The target is a bacterial ribose-5-phosphate isomerase B, with the sequence: MHISLVIGADHRGYELKEFLKKQTQFSLITVSWIDVGAPTSERSDYPVFAVAAVHEMQQQQAHGGVLLCGTAVGMAITANRFAGIYAAVVWKPEIARLAKEDDNANMIALPADYLTQAQTFECVREWLSAQFKEGRYKKRIELIDAIK

The starting design is a 71-residue minibinder: MSDEEKEFLELVEEVHKVAGNLSQYSKEKIKKLYDKFMKLYEKAKKELNEEELKQYRMVHAWFMALAIIKQ

Predicted complex (target, then binder):
């Protein structure tokens, strides 16, 4: 199975972003990465990269997205300002899996200050390998979508 | 490096500064940068391969994000 993912990071997430871009195979899933920055490890403001990632998804250039900053929180706050985006802060593989299964997360935000390269890879793999449960979980998402 | 490559790299640096200091830049200034970038990007699409174009696509995504943020 082949998918396109957008990836964005500020300076704190830059090294992990570059590491992930070199990983193209997650279990049975082959990933093509769309890198929206940051382009260097120099200090940068994460909102532009989160919004660029959302835009690539809204233009259907990517099936999902991975965002990285120090704590992940600002990335998730920014991405979640946009309708149709379900960004989850995930700090371990089990949470990454559950974010997809229970909440249909189409973006994950990874706290680069707290994760190793191996842990980061495992989070992406578990998120990509999980399937949304639907049923009553879909009804919860519909309630979220109804909020104005 | 070519004149186009040098001009592109200078533009990347300028746009990165805009993204870090957004309140200091008007929509009009950002539009002028966008127009300059698009001339380079359209030429690059004709001359460069997919790997060489990745940095141009990144900058294009930045301009789209800036337009959303400044609307």
């Amino acid at each position: 199975m082949h998918i396109s993912l957008v990836i964005g990071a500020d300076h704190r997430g830059y090294e992990l972003k570059e590491f992930l871009k070199k990983q193209t195979q997650f279990s049975l899933i082959t990933v093509s990465w769309i890198d929206v920055g940051a382009p260097t490890s120099e200090r940068s403001d994460y909102p532009v990269f989160a919004v660029a990632a959302v835009h690539e998804m809204q233009q259907q250039q990517a099936h999902g997205g991975v965002l990285l900053c120090g704590t992940a929180v600002g990335m998730a706050i920014t991405a979640n300002r946009f309708a149709g985006i379900y960004a989850a802060v995930v700090w371990k593989p089990e949470i990454a899996r559950l974010a997809k299964e229970d909440d249909n997360a189409n973006m994950i935000a990874l706290p680069a200050d707290y994760l190793t390269q191996a842990q980061t890879f495992e989070c992406v793999r578990e998120w990509l390998s999980a399937q949304f449960k639907e049923g009553r979980y879909k009804k919860r998402i519909e309630l979220i979508d109804a909020i104005k | 490096m070519s004149d186009e490559e040098k001009e592109f790299l200078e533009l990347v640096e300028e746009v990165h500064k805009v993204a870090g200091n957004l309140s200091q830049y008007s929509k009009e200034k950002i539009k002028k940068l966008y127009d300059k970038f698009m001339k380079l990007y359209e030429k690059a699409k004709k001359e460069l391969n997919e790997e060489e174009l990745k940095q141009y696509r990144m900058v294009h995504a930045w301009f789209m994000a800036l337009a959303i943020i400044k609307q």

The site on the target runs from a strand residue, Asp35, through a loop containing Val36, Gly37, Pro39, Glu42 and Ser44, into a helix that presents Val48, Phe49, Val51, Ala52 and His55. Phe82 joins it from another loop. The starting binder meets this surface mainly with its third helix, from Met58 to Ile69, while His16 of its first helix touches the target's Pro39.

All structures here are models, and every verdict on binding is a prediction drawn from them, not a measurement. Each trial is compared with the parent, the best design up to that point.

The first trial combines Y25F and A61S, and predicted binding is essentially unchanged. Binder position 25 lies in a loop and has no lasting contact with the target as either tyrosine or phenylalanine. Position 61, in the third helix, only grazes the target's Val36, Ala52 and Glu56, with or without the serine hydroxyl. The starting design remains the parent.

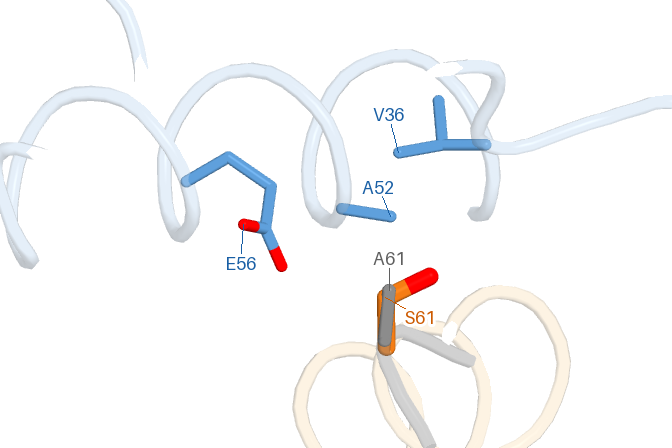
A61S beside the target's Val36, Ala52 and Glu56, with the old side chain in gray, the new one in orange and target residues in blue. Here and below, any dashes link polar atoms that lie close in one sampled model; only those that persist from model to model count as bonds in the text.

The replacement I68K has a neutral predicted effect. Ile68, late in the binder's third helix, lies against the target's Val51, His55 and Phe82. Lysine keeps Val51 and Phe82 but gives up His55. Its methylene chain can plausibly stand in for isoleucine while the charged tip stays in water. The replacement is not kept.

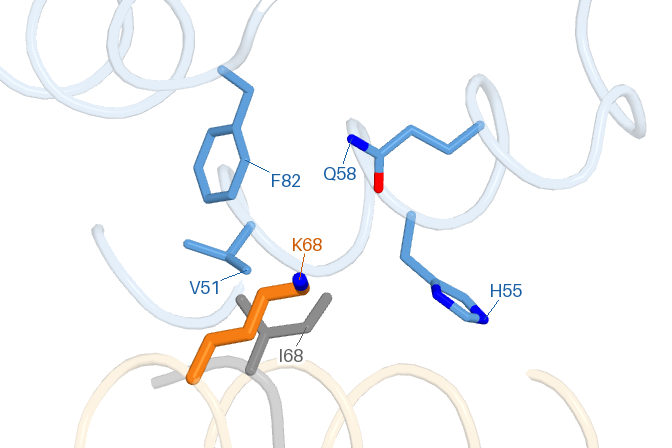
I68K with the target's Val51, His55, Gln58 and Phe82.

With I69F, the design is predicted to bind more weakly. The binder's Ile69 covers the target's Val48 and Val51, and phenylalanine reaches Pro47 as well. Elsewhere, the binder's Ala61 gains contact with the target's Ala52, while its Ile68 loses Val51. The ring may shift the helix on the surface, so that a wider reach brings a poorer fit. Ile69 stays.

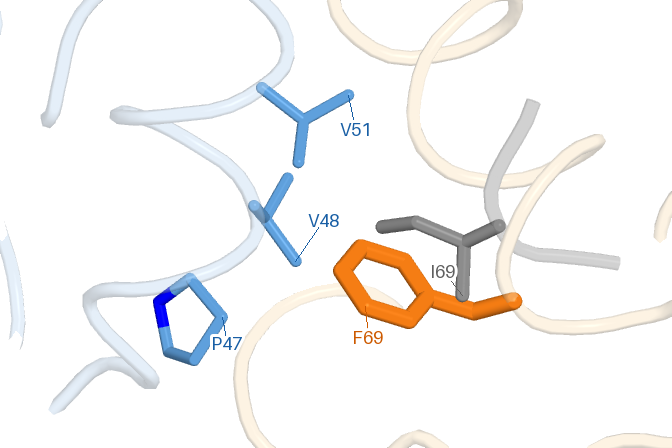
I69F with the target's Pro47, Val48 and Val51.

L66R brings a large predicted loss. Leu66, also in the binder's third helix, rests against the target's Val48. With arginine, the model cannot place the binder reliably, so there are no new contacts to read. A charged guanidinium group is probably a poor neighbor for this nonpolar patch, and the parent is retained.

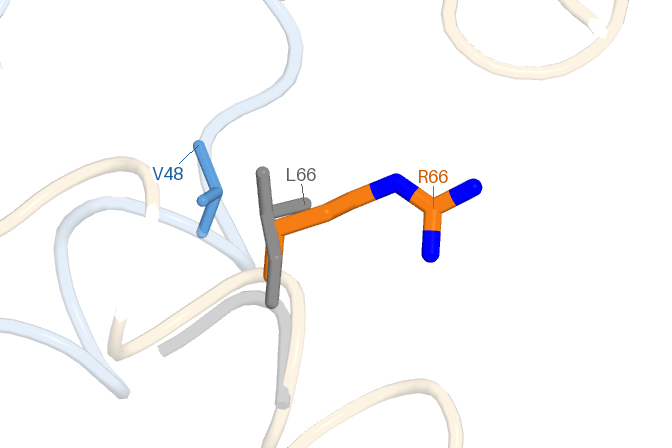
L66R and the target's Val48.

The next trial pairs V12K with H16F, and the predicted effect is strongly positive. Both positions are in the binder's first helix. Val12 makes no persistent contact, whereas Lys12 lies against the target's Pro39. His16 touches only that proline, while Phe16 extends to the target's Glu42, Ser44 and Phe49. Proline offers a good nonpolar surface for an aromatic ring or a lysine's hydrocarbon stem, and the first helix now appears to cover more of the loop. The gain belongs to the pair, and both replacements enter the new parent.

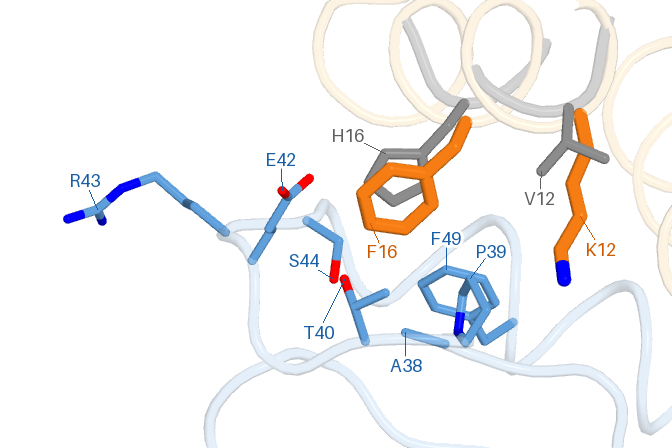
V12K and H16F with the target's loop from Ala38 to Ser44 and its Phe49.

For M58K, the predicted effect is strongly negative. The binder's Met58 lies along the target's Asp35, Val36 and Gly37, where the strand becomes a loop. Lysine merely brushes Asp35, and no salt bridge forms despite the opposite charges. The binder's Lys12 and Leu66 also lose their contacts, although its Ile69 picks up the target's Pro47. Methionine's flexible, uncharged chain seems better able to lie flat here, and it is retained.

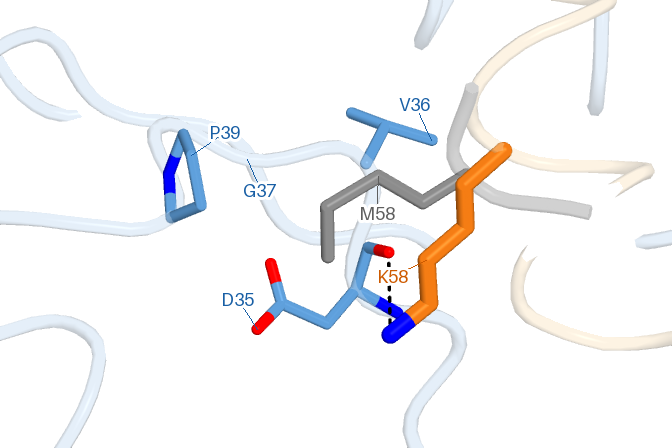
M58K with the target's Asp35, Val36, Gly37 and Pro39.

A65F is predicted to bind much more weakly than the parent. The methyl group of the binder's Ala65 sits among the target's Val48, Val51 and Ala52. Phenylalanine keeps the valines but trades Ala52 for Pro47. The binder's Ala61 and Trp62 gain contacts, while its Phe16, Leu66 and Ile68 lose the target's Glu42, Val48 and Val51, respectively. Such widespread rearrangement suggests that the two helices meet too closely to admit a ring. The replacement is discarded.

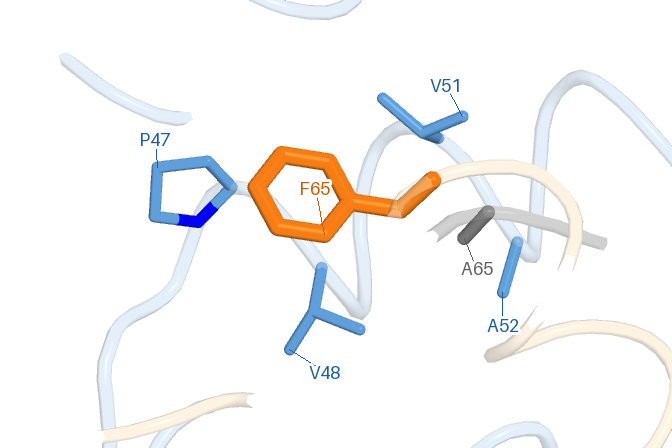
A65F with the target's Pro47, Val48, Val51 and Ala52.

A65E gives a large predicted loss as well, and the model finds no dependable arrangement of the complex. Glutamate would bring both extra volume and a charge into the nonpolar space that the binder's alanine occupies, a likely double penalty. Ala65 remains.

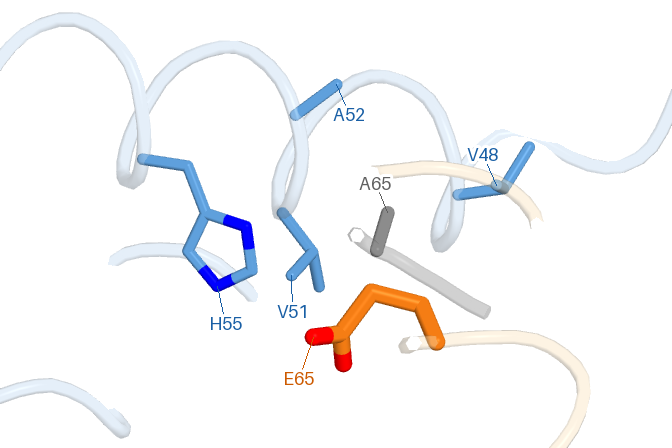
A65E with the target's Val48, Val51, Ala52 and His55.

The replacement A19I yields a predicted gain. In the parent, Ala19 of the binder's first helix touches the target's Val48, and isoleucine reaches both Val48 and Phe49. At the same time, the binder's Phe16 loses Phe49 and its Leu66 slips away from Val48. The branched side chain appears to take over this hydrophobic patch and fill it better than its neighbors do. Ile19 joins Lys12 and Phe16 in the new parent.

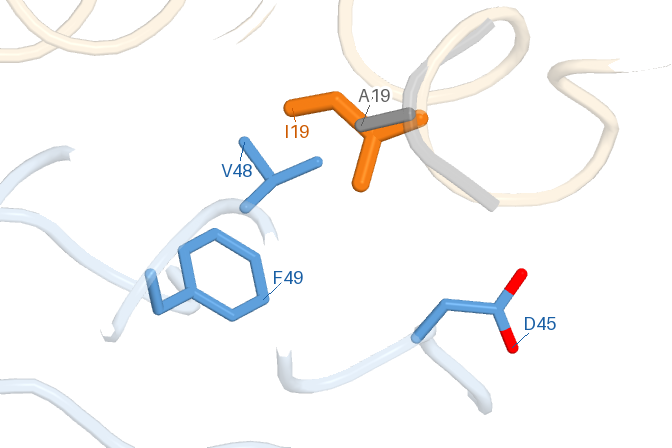
A19I with the target's Asp45, Val48 and Phe49.

With M58N, the predicted loss is large. In place of methionine's close fit along the target's Asp35, Val36 and Gly37, asparagine makes only glancing contact with the first two. The binder's Lys12 loses Pro39 and its Ile68 loses Val51, and new contacts from its Ala61 and Ile69 do not compensate. As with lysine, a polar end group seems unsuited to this surface, and asparagine is also shorter. The parent stands.

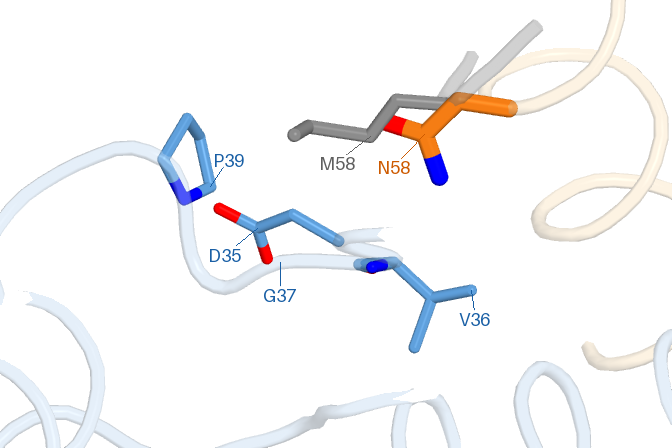
M58N with the target's Asp35, Val36, Gly37 and Pro39.

Together, M58L and I69E have a strongly negative predicted effect, and the binder's position becomes uncertain. Leucine keeps binder position 58 nonpolar but introduces a branch, while glutamate puts a charge where Ile69 covers the target's Val48 and Val51. Either could be responsible, so the trial does not settle whether leucine can replace methionine. Neither is kept.

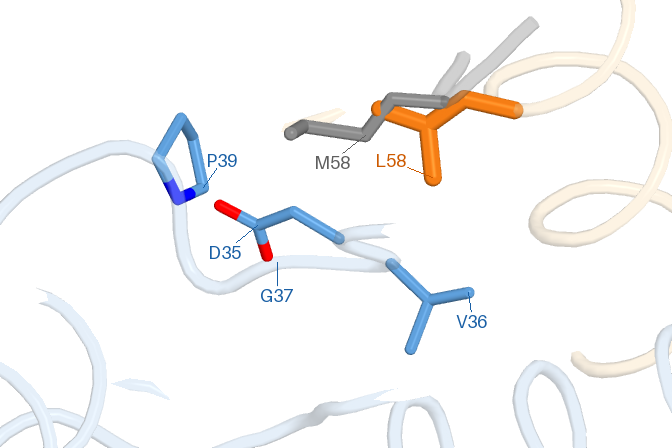
M58L with the target's Asp35, Val36, Gly37 and Pro39.

A design carrying K12Y and A65L is predicted to bind far more weakly, again without a trustworthy model of the complex. Tyrosine replaces the binder lysine beside the target's Pro39, and leucine enters the narrow space at its Val48, Val51 and Ala52. Crowding at binder position 65 would agree with the phenylalanine and glutamate results, but the tyrosine's share is unknown. Both are dropped.

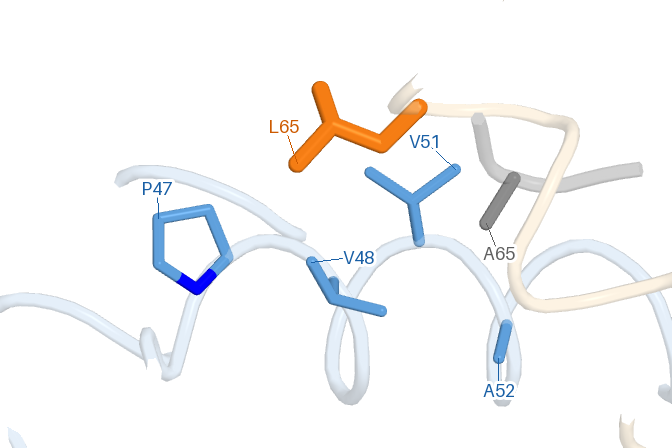
A65L with the target's Pro47, Val48, Val51 and Ala52.

Combining F16K with I19A produces a large predicted loss. The binder's Lys16 keeps the target's Pro39 and forms a salt bridge with Glu42, but no longer touches Ser44. Its Ala19 keeps Val48 and loses Phe49. The second replacement reverses an earlier gain and probably explains part of the decline. An exposed ion pair competes with water, and this one does not rescue the design. The parent is unchanged.

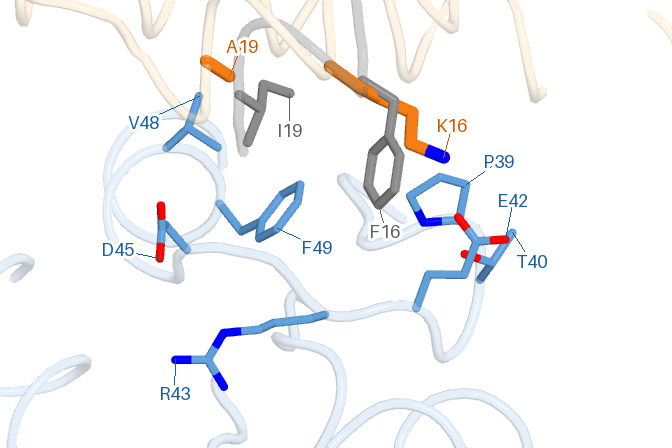
F16K and I19A with target residues including Pro39, Glu42, Val48 and Phe49.

F16S and L66F together leave predicted binding about level. Serine at binder position 16 gives up the ring's contacts with the target's Glu42 and Ser44 and only skims Pro39. Meanwhile, Phe66 settles against the target's Val48, which Leu66 hardly reaches in this parent. One change may offset the other, or Phe16 may matter less than its contacts imply. The pair is not adopted.

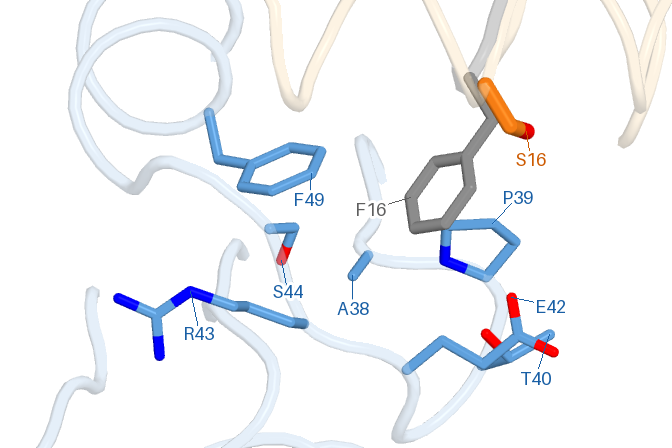
F16S with the target's loop from Ala38 to Ser44 and its Phe49.

For I68M with I69E, the predicted effect is sharply negative. The binder's Met68 preserves isoleucine's contacts with the target's Val51 and Phe82. Its Glu69 exchanges nonpolar contact with Val48 and Val51 for a hydrogen bond to the Val48 backbone, and its Ile19 loses the target's Phe49. Glutamate is the likelier cause, since it features in two large predicted losses, although it is never tried alone. Both isoleucines stay.

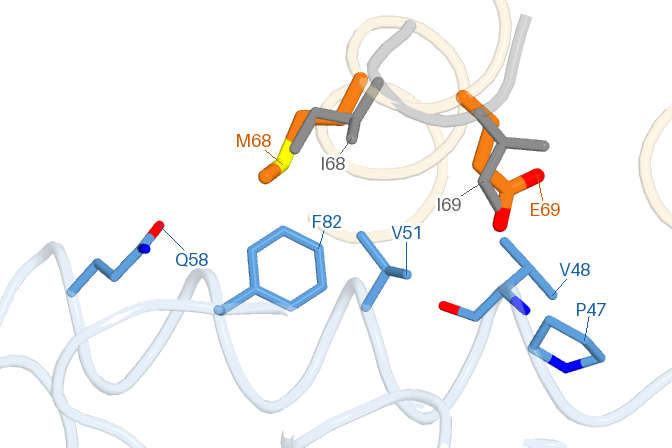
I68M and I69E with the target's Pro47, Val48, Val51, Gln58 and Phe82.

I68K, now made in the current parent, again makes no appreciable predicted difference. Lysine touches the target's Val51 and Phe82 just as isoleucine does. The same result in two backgrounds supports the view that this binder position tolerates a charge on a long stem. The parent is kept.

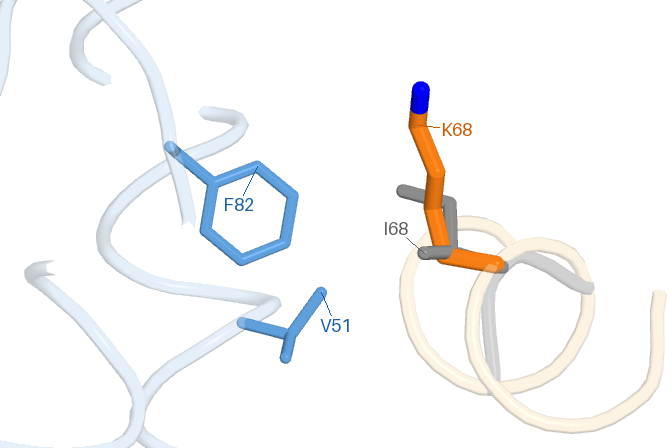
I68K with the target's Val51 and Phe82.

The best design overall carries V12K, H16F and A19I. It has a confidently modeled interface and is predicted to bind far more tightly than the starting design. Its sequence is: MSDEEKEFLELKEEVFKVIGNLSQYSKEKIKKLYDKFMKLYEKAKKELNEEELKQYRMVHAWFMALAIIKQ

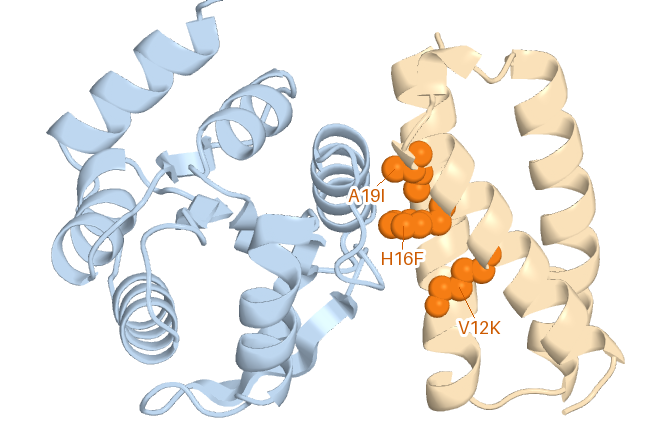
The final complex, with the target in pale blue, the binder in pale orange and the side chains that differ from the start as orange spheres.

Against this target, the predictions favor close nonpolar contact from two helices. In the binder's third helix, they favor methionine at 58 along the target's Asp35 to Gly37, a small alanine at 65 among Val48, Val51 and Ala52, and isoleucine at 69 over the two valines. Position 68 accepts isoleucine or lysine. The binder's Trp62, which hydrogen-bonds to the target's Val36 backbone and touches Pro39 and Phe49, and its Met64, against His55, also form the interface but are never varied.

In the binder's first helix, the predictions favor Lys12 and Phe16 as a pair at the target's Pro39 loop, with a branched hydrophobic side chain at 19 against Val48 and Phe49. They disfavor lysine or asparagine at binder position 58, bulk or charge at 65, arginine at 66, and phenylalanine or, probably, glutamate at 69. In the designs that trade nonpolar contact for a new salt bridge or hydrogen bond, the predicted result is a loss.